# Side-chain substitutions in a minibinder for a phage DNA packaging protein

An arginine, long in the stem and charged at the tip, stands beside a nonpolar patch on the target, a phage DNA packaging protein from Peptoniphilaceae. A 94-residue minibinder meets this site mainly through its first and fourth helices.

Target sequence: MTLEEVKNYLRVTYDDDDGYLTNLMQVAEDYLVAGVTDYLKKKENDHFKARAEIVKLVIIQNLYDERYMMGQALEMNYIVRSMITQLEYGDVNV

Starting binder: SKEETRKIILLASVLNHILRDAEKRQEAGDIIEAGNRKAFRAEMERVAKELGLDLTGIPPDDDSYEDAYEAMAFLLGDNAKPARRLGLPFKFNN

Predicted starting complex, target first:
């Protein structure tokens, strides 16, 4: 799925977040690589690929919305913040 | 294809709405635990109608409904446990 298709799903019409969205697309992919046995092989099947795309869009939307909510509210999902830190620094300590 | 991408986006939108509503998420979990694909499709159609999303372009027997069912099972099931511990918004109920 392309960045433009992800932006269409999210109804984002400006380019300011393109880099961030590209990073979230990679986070979602990496989450599936880690969480699904033989993910890369299973992706060769069209139905599995479709399932994976649905899952990734849901993940991307929730991470994107949480960034926006953090900018406007004091309530904080500390685990989402930890996932963002994993992207930037490579490791997560429990 | 463009047609498959459109179906993926529509289904992801519906699934995300189910996941963000605590009562809908619980009902989806119960439906999935029961293996009731017919009930899950009916719930998706009901939620899509509430959102003003048009699913009539997807035939009732289309593989996209099975793909969405399996995507939700992943998001709610044992395969999504690491995501739940990381605070993704599809936490199971209480």
């Amino acid at each position: 799925m392309t960045l433009e298709e992800v932006k269409n799903y999210l109804r984002v019409t400006y380019d300011d977040d393109d880099g961030y969205l590209t990073n979230l697309m990679q986070v979602a992919e990496d989450y599936l690589v880690a969480g699904v046995t033989d993910y890369l092989k299973k992706k060769e099947n069209d139905h599995f690929k479709a399932r994976a795309e649905i899952v990734k869009l849901v993940i991307i939307q929730n991470l994107y919305d949480e960034r926006y909510m953090m900018g406007q509210a004091l309530e904080m999902n500390y685990i989402v913040r930890s996932m963002i830190t994993q992207l930037e620094y490579g490791d997560v300590n429990v | 294809s463009k047609e498959e991408t459109r179906k993926i986006i529509l289904l992801a939108s519906v699934l995300n709405h189910i996941l963000r509503d605590a009562e809908k998420r619980q009902e989806a979990g119960d439906i999935i635990e029961a293996g009731n694909r017919k009930a899950f499709r009916a719930e998706m159609e009901r939620v899509a109608k509430e959102l003003g999303l048009d699913l009539t372009g997807i035939p009732p027997d289309d593989d996209s409904y099975e793909d969405a069912y399996e995507a939700m099972a992943f998001l709610l099931g044992d395969n999504a446990k690491p995501a739940r511990r990381l605070g993704l918004p599809f936490k199971f109920n209480n």

Every structure and outcome here is computed, not measured. Each design is compared with the parent sequence, meaning the best so far. Target residues are marked as such; all others belong to the binder.

## E43R + N79F

Is this design predicted to bind better or worse than the parent sequence? Far worse.

In the parent, E43 in helix 3 has no lasting target contact, and N79 in helix 4 only grazes target Y31 and G35. The design yields no reliable pose, so the charge reversal and the added ring both remain suspects.

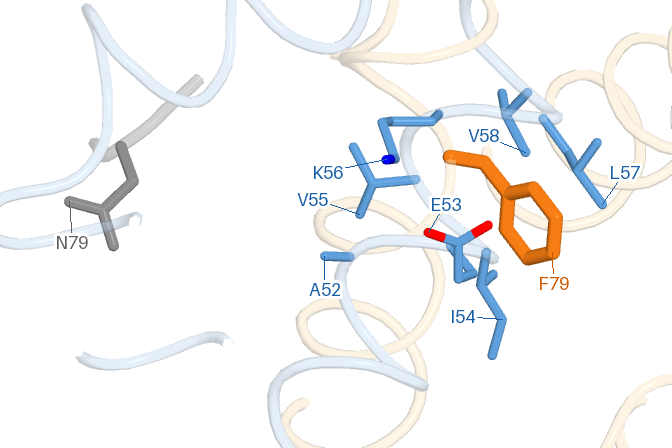
N79F overlaid on the parent's pose, with the old side chain gray, the new one orange and target residues, including I54, V55 and V58, blue. Here and below, any dashes link polar atoms that lie close in one sampled model; the description keeps to bonds found in a majority of the models.

## N36D + L86Q

Is this design expected to bind less well than the parent sequence? Yes, much less well.

Both positions lie in loops: N36 has no steady target partner, and L86 brushes target Q86. The modelled complex becomes uncertain, which such faint contacts do not explain.

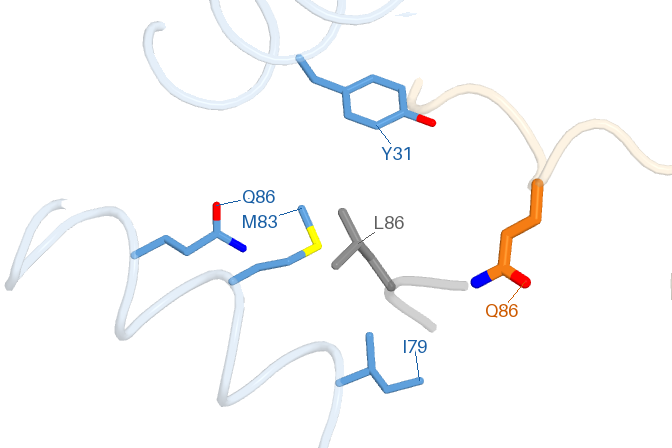
L86Q overlaid on the parent's pose, with target Y31, I79, M83 and Q86.

## I9V + D67Y

Does this pair gain or lose predicted affinity? It loses a great deal.

I9 in helix 1 rests against target Y9. D67 in helix 4 lies against target H47, A50 and R51, forming a salt bridge with the arginine. Valine has less reach, while tyrosine replaces charge with bulk. Either could be why no dependable pose emerges.

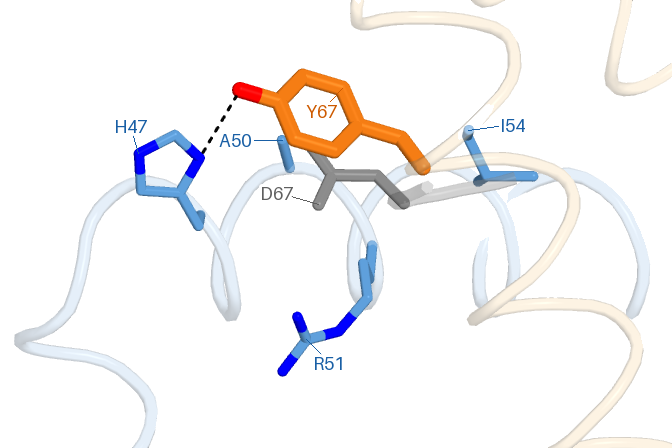
D67Y with target H47, A50, R51 and I54.

## L19V + E70R

Is this design computed to be a worse binder than the parent sequence? Yes, far worse.

L19 in helix 1 skims target V58, and E70 in helix 4 leans on target R51. Arginine facing arginine suggests repulsion, but the design cannot be placed reliably, and valine's weaker helix preference may contribute.

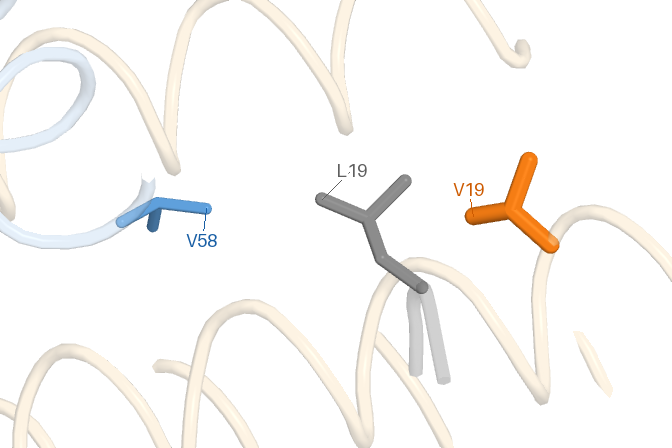
L19V overlaid on the parent's pose, with target V58.

## D67N + F74Q

What is the predicted consequence for binding? Decline, and a steep one.

Asparagine removes the charge that D67 offers target R51. Glutamine puts a polar amide where F74, in helix 4, nestles among target Y31, L32, V36 and V55. Both changes plausibly hurt, and no trustworthy pose remains.

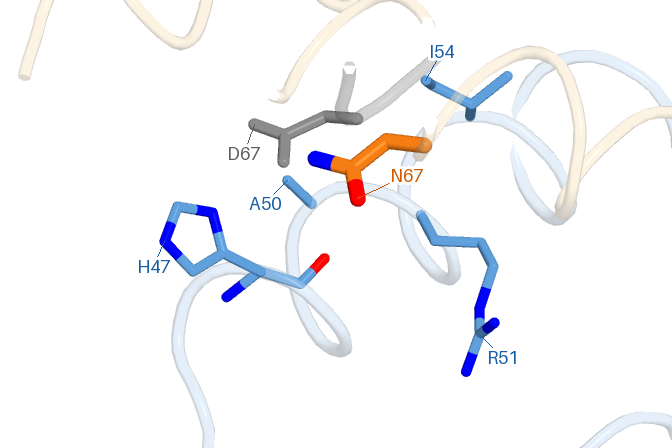
D67N with target H47, A50, R51 and I54.

## D67N + E70Q

Should someone ordering this design expect better or worse binding? Much worse, according to the prediction.

Both acids beside target R51 become amides of similar size, and the binder finds no convincing placement. Since shape changes little, some negative charge here probably helps this parent.

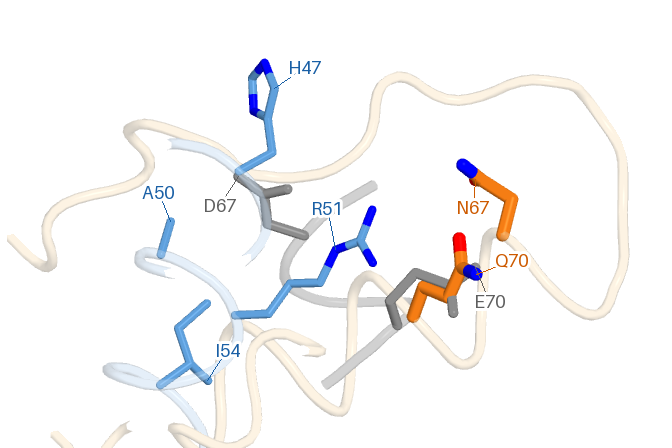
D67N + E70Q overlaid on the parent's pose, with target H47, A50, R51 and I54.

## L15I + D78E

Does the modelled design bind less well than the parent sequence? No, it binds better, and both substitutions are carried forward.

In helix 1, L15 presses against target I54, whereas I15 lightly touches target I54 and V58. In helix 4, D78 has no steady partner, but the longer E78 hydrogen-bonds to target Y31. Either substitution could supply the gain. Meanwhile D67 loses its packing and salt bridge with target R51, so that bridge appears dispensable here.

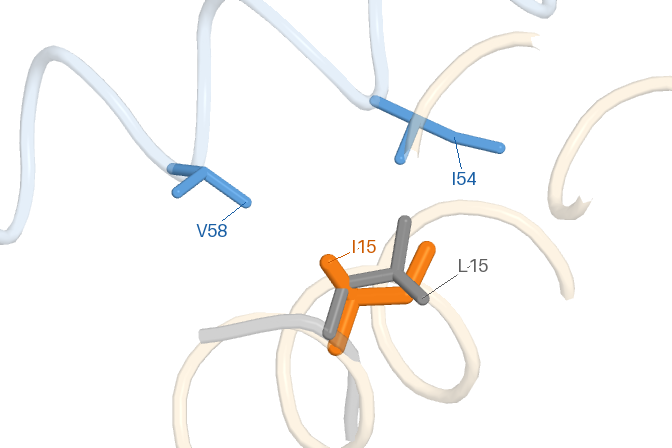
L15I with target I54 and V58.

## I8A + E78F

Is computed affinity gained or lost? It is lost.

I8 in helix 1 fits against target A50, E53 and I54, while the small alanine scarcely reaches target I54 and L57. F78 gives up the hydrogen bond to target Y31 and finds no replacement. The binder shifts: D67 regains contact with target R51 but loses its hydrogen bond to target H47, and A12 leaves target I54. Lost packing and lost polar contacts may both matter.

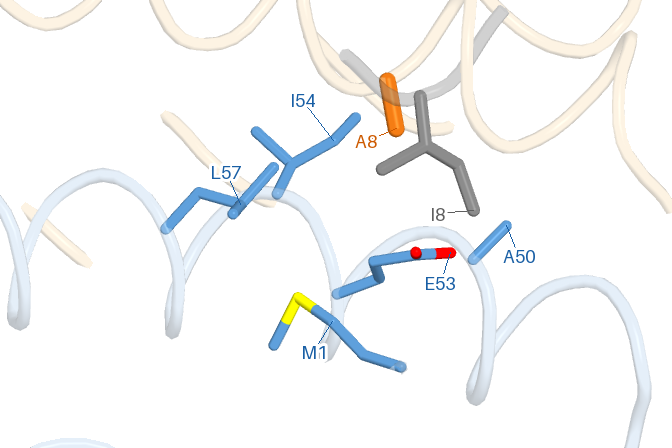
I8A with target M1, A50, E53, I54 and L57.

## G29A + E78D

Is predicted binding worse than that of the parent sequence? No, it is about equivalent, and the parent stays.

Position 29 in helix 2 makes no lasting target contact with either residue. Shortening E78 removes its hydrogen bond to target Y31 at no evident cost. Unless G29A compensates, this suggests that L15I supplied much of the earlier gain.

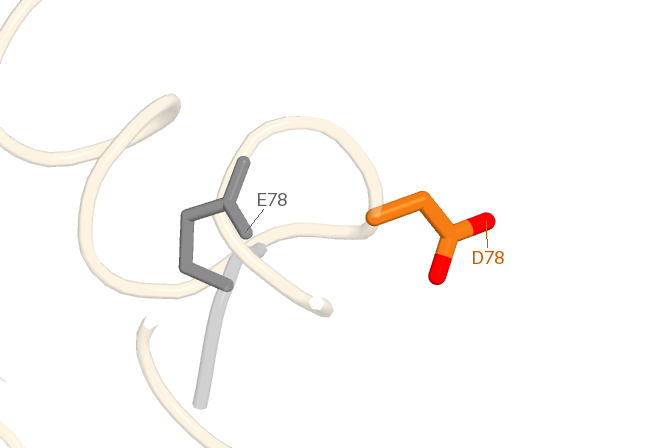
E78D, with the parent overlaid on the new pose and no target residue near enough to draw.

## L19P + A71I

Which word describes the expected effect on binding? Decline, by a wide margin.

L19 only skims target V58, but proline may distort helix 1. A71 in helix 4 sits against target I54, where a branched isoleucine may not fit. With no reliable pose, both explanations remain open.

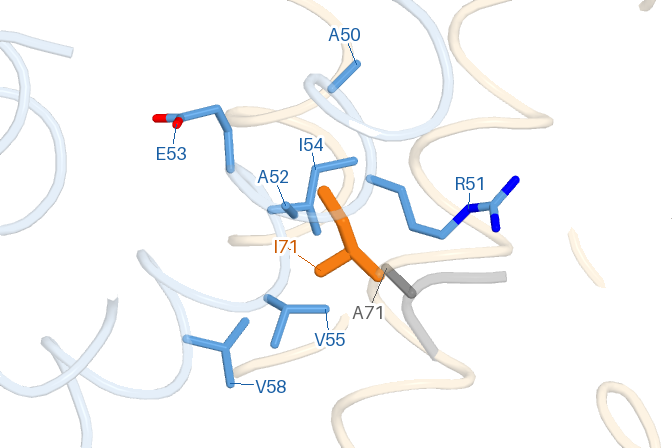
A71I overlaid on the parent's pose, with target residues including R51, I54, V55 and V58.

## S13K + L86H

Does predicted binding improve or drop? It improves, and this design becomes the parent sequence.

S13 in helix 1 hardly reaches target Y9, whereas lysine lies against it, despite the like charge of nearby target R11. In the loop, H86 gives up leucine's faint contacts with target I79 and M83. The pose moves, and N16 loses a hydrogen bond to target Q61. Lysine's long stem suits an aromatic neighbor, but its contribution is not isolated.

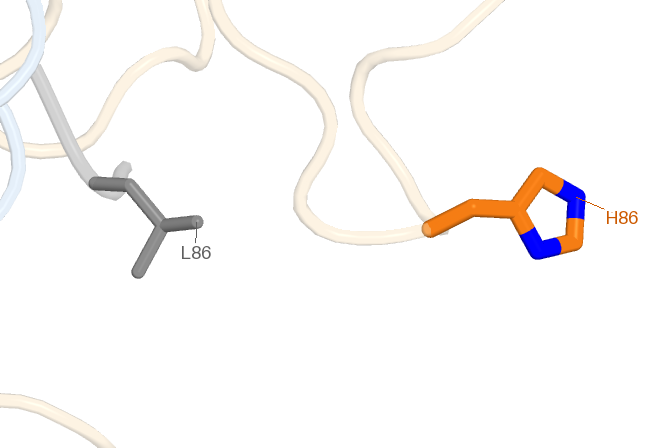
L86H, with the parent overlaid on the new pose and no target residue near enough to draw.

## D67T + F92L

Is this design predicted to bind less well than the parent sequence? Yes, far less well.

In this parent, D67 touches target H47 and again forms a salt bridge with target R51. Threonine merely rests against target A50 and R51. Loop residue F92 contacts target V36, F48, R51 and V55, and leucine holds none of them. As the binder moves, D63 loses its hydrogen bond to target H47. New contacts, from A83 and H86 to target Y31 and from P89 to target N62, apparently cannot compensate.

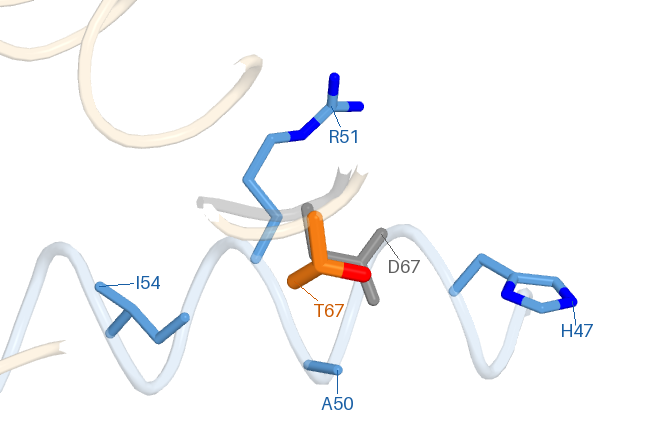
D67T with target H47, A50, R51 and I54.

## I15F + N93W

Does this pair gain or lose modelled affinity? It loses heavily.

I15 now lies against target V58, and phenylalanine reaches target I54 as well. However, the binder shifts: A71 meets target R51, while I8 leaves target A50 and A12 leaves target I54. The ring may be wedging helix 1 away, though N93W, which loses a slight loop contact with target R51, could share the blame.

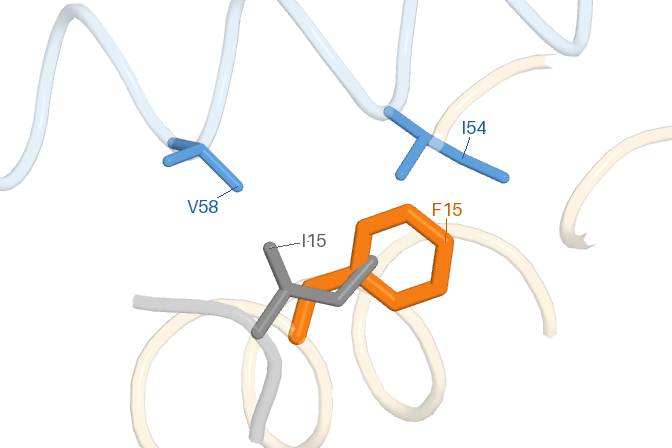
I15F with target I54 and V58.

## E70F + R85K

Is this design expected to be worse at binding than the parent sequence? No, it is better, and both substitutions are kept.

Like glutamate before it, F70 lies against target R51, now in a shifted pose. An aromatic face can cover arginine's stem and attract its charged tip, a plausible source of the gain. Loop position 85 has no steady target contact before or after, though an indirect effect is possible.

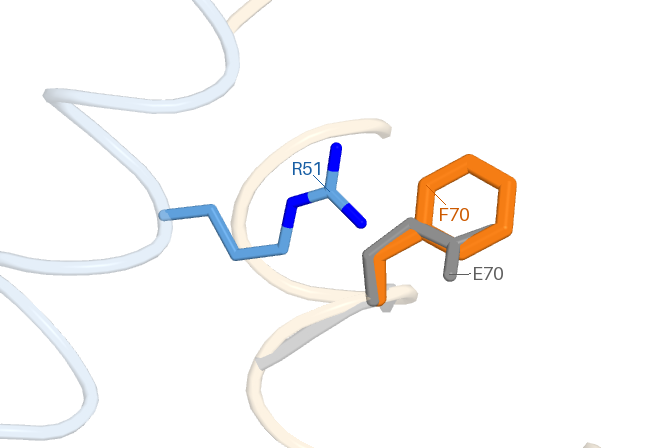
E70F with target R51.

## N16D + R84V

What happens to computed binding? Decline, and a large one.

D16 in helix 1 keeps asparagine's contact with target V58 and hydrogen bond to target N62, while loop position 84 remains unengaged. Yet the pose shifts, separating L88 and F90 from target I59, and P89 from target L63. The contacts at the substituted positions do not explain this.

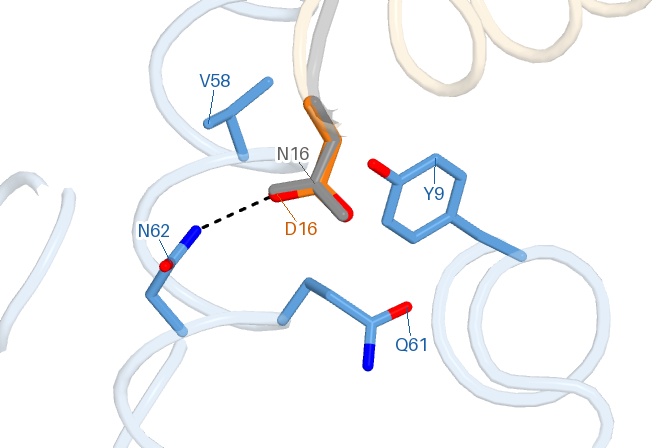
N16D, with the parent overlaid on the new pose, beside target Y9, V58, Q61 and N62.

## F70E + E78D

Would this design be predicted to bind better or worse than the parent sequence? Far worse.

E70 still touches target R51, but D78 loses glutamate's packing and hydrogen bond with target Y31. The binder shifts, and L88, P89 and F90 lose target Y31, L63 and I59, respectively. The earlier tolerance of E78D points toward the missing ring, although E78 may matter more in this parent.

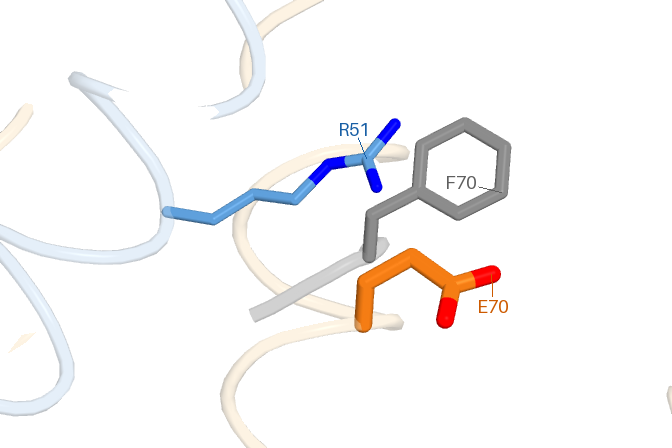
F70E with target R51.

## What the predictions favor

The best design comes from the E70F + R85K step and is predicted to bind far better than the start, with a confidently modelled interface. It carries S13K + L15I + E70F + D78E + R85K + L86H.

Final binder: SKEETRKIILLAKVINHILRDAEKRQEAGDIIEAGNRKAFRAEMERVAKELGLDLTGIPPDDDSYEDAYFAMAFLLGENAKPARKHGLPFKFNN

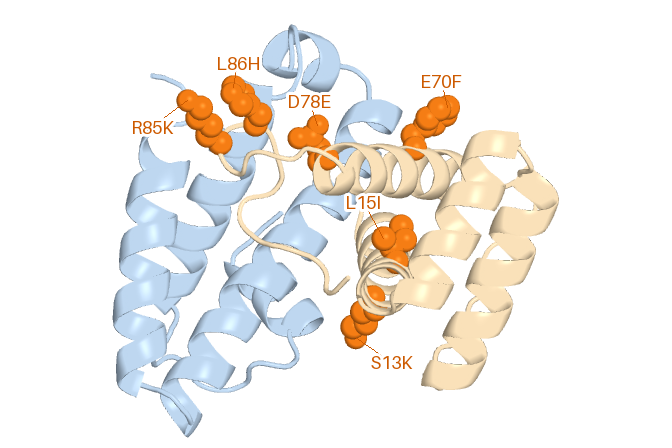
The final complex, with the target pale blue, the binder pale orange and side chains that differ from the start as orange spheres.

Because substitutions come in pairs, preferences at single positions are inferences. The predictions favor a closely fitted nonpolar center: I8, A12 and A71 against target I54, isoleucine at 15, and F74 and L75 around target V55. I9 and K13 cover target Y9, while loop residues L88, P89, F90 and F92 extend the packing across target Y31, V58, I59, N62 and L63.

Around this center, they favor aspartates at 63 and 67 for target H47, an aromatic ring at 70 for target R51, and glutamate at 78 for target Y31. Neutral N16 and positive R20 hydrogen-bond to target N62, and R20 also pairs with target D65.

The predictions argue against extra bulk at 15 or 71, smaller side chains at 8, 9 or 92, proline within helix 1, positive charge at 70, a polar residue at 74, and replacing D67.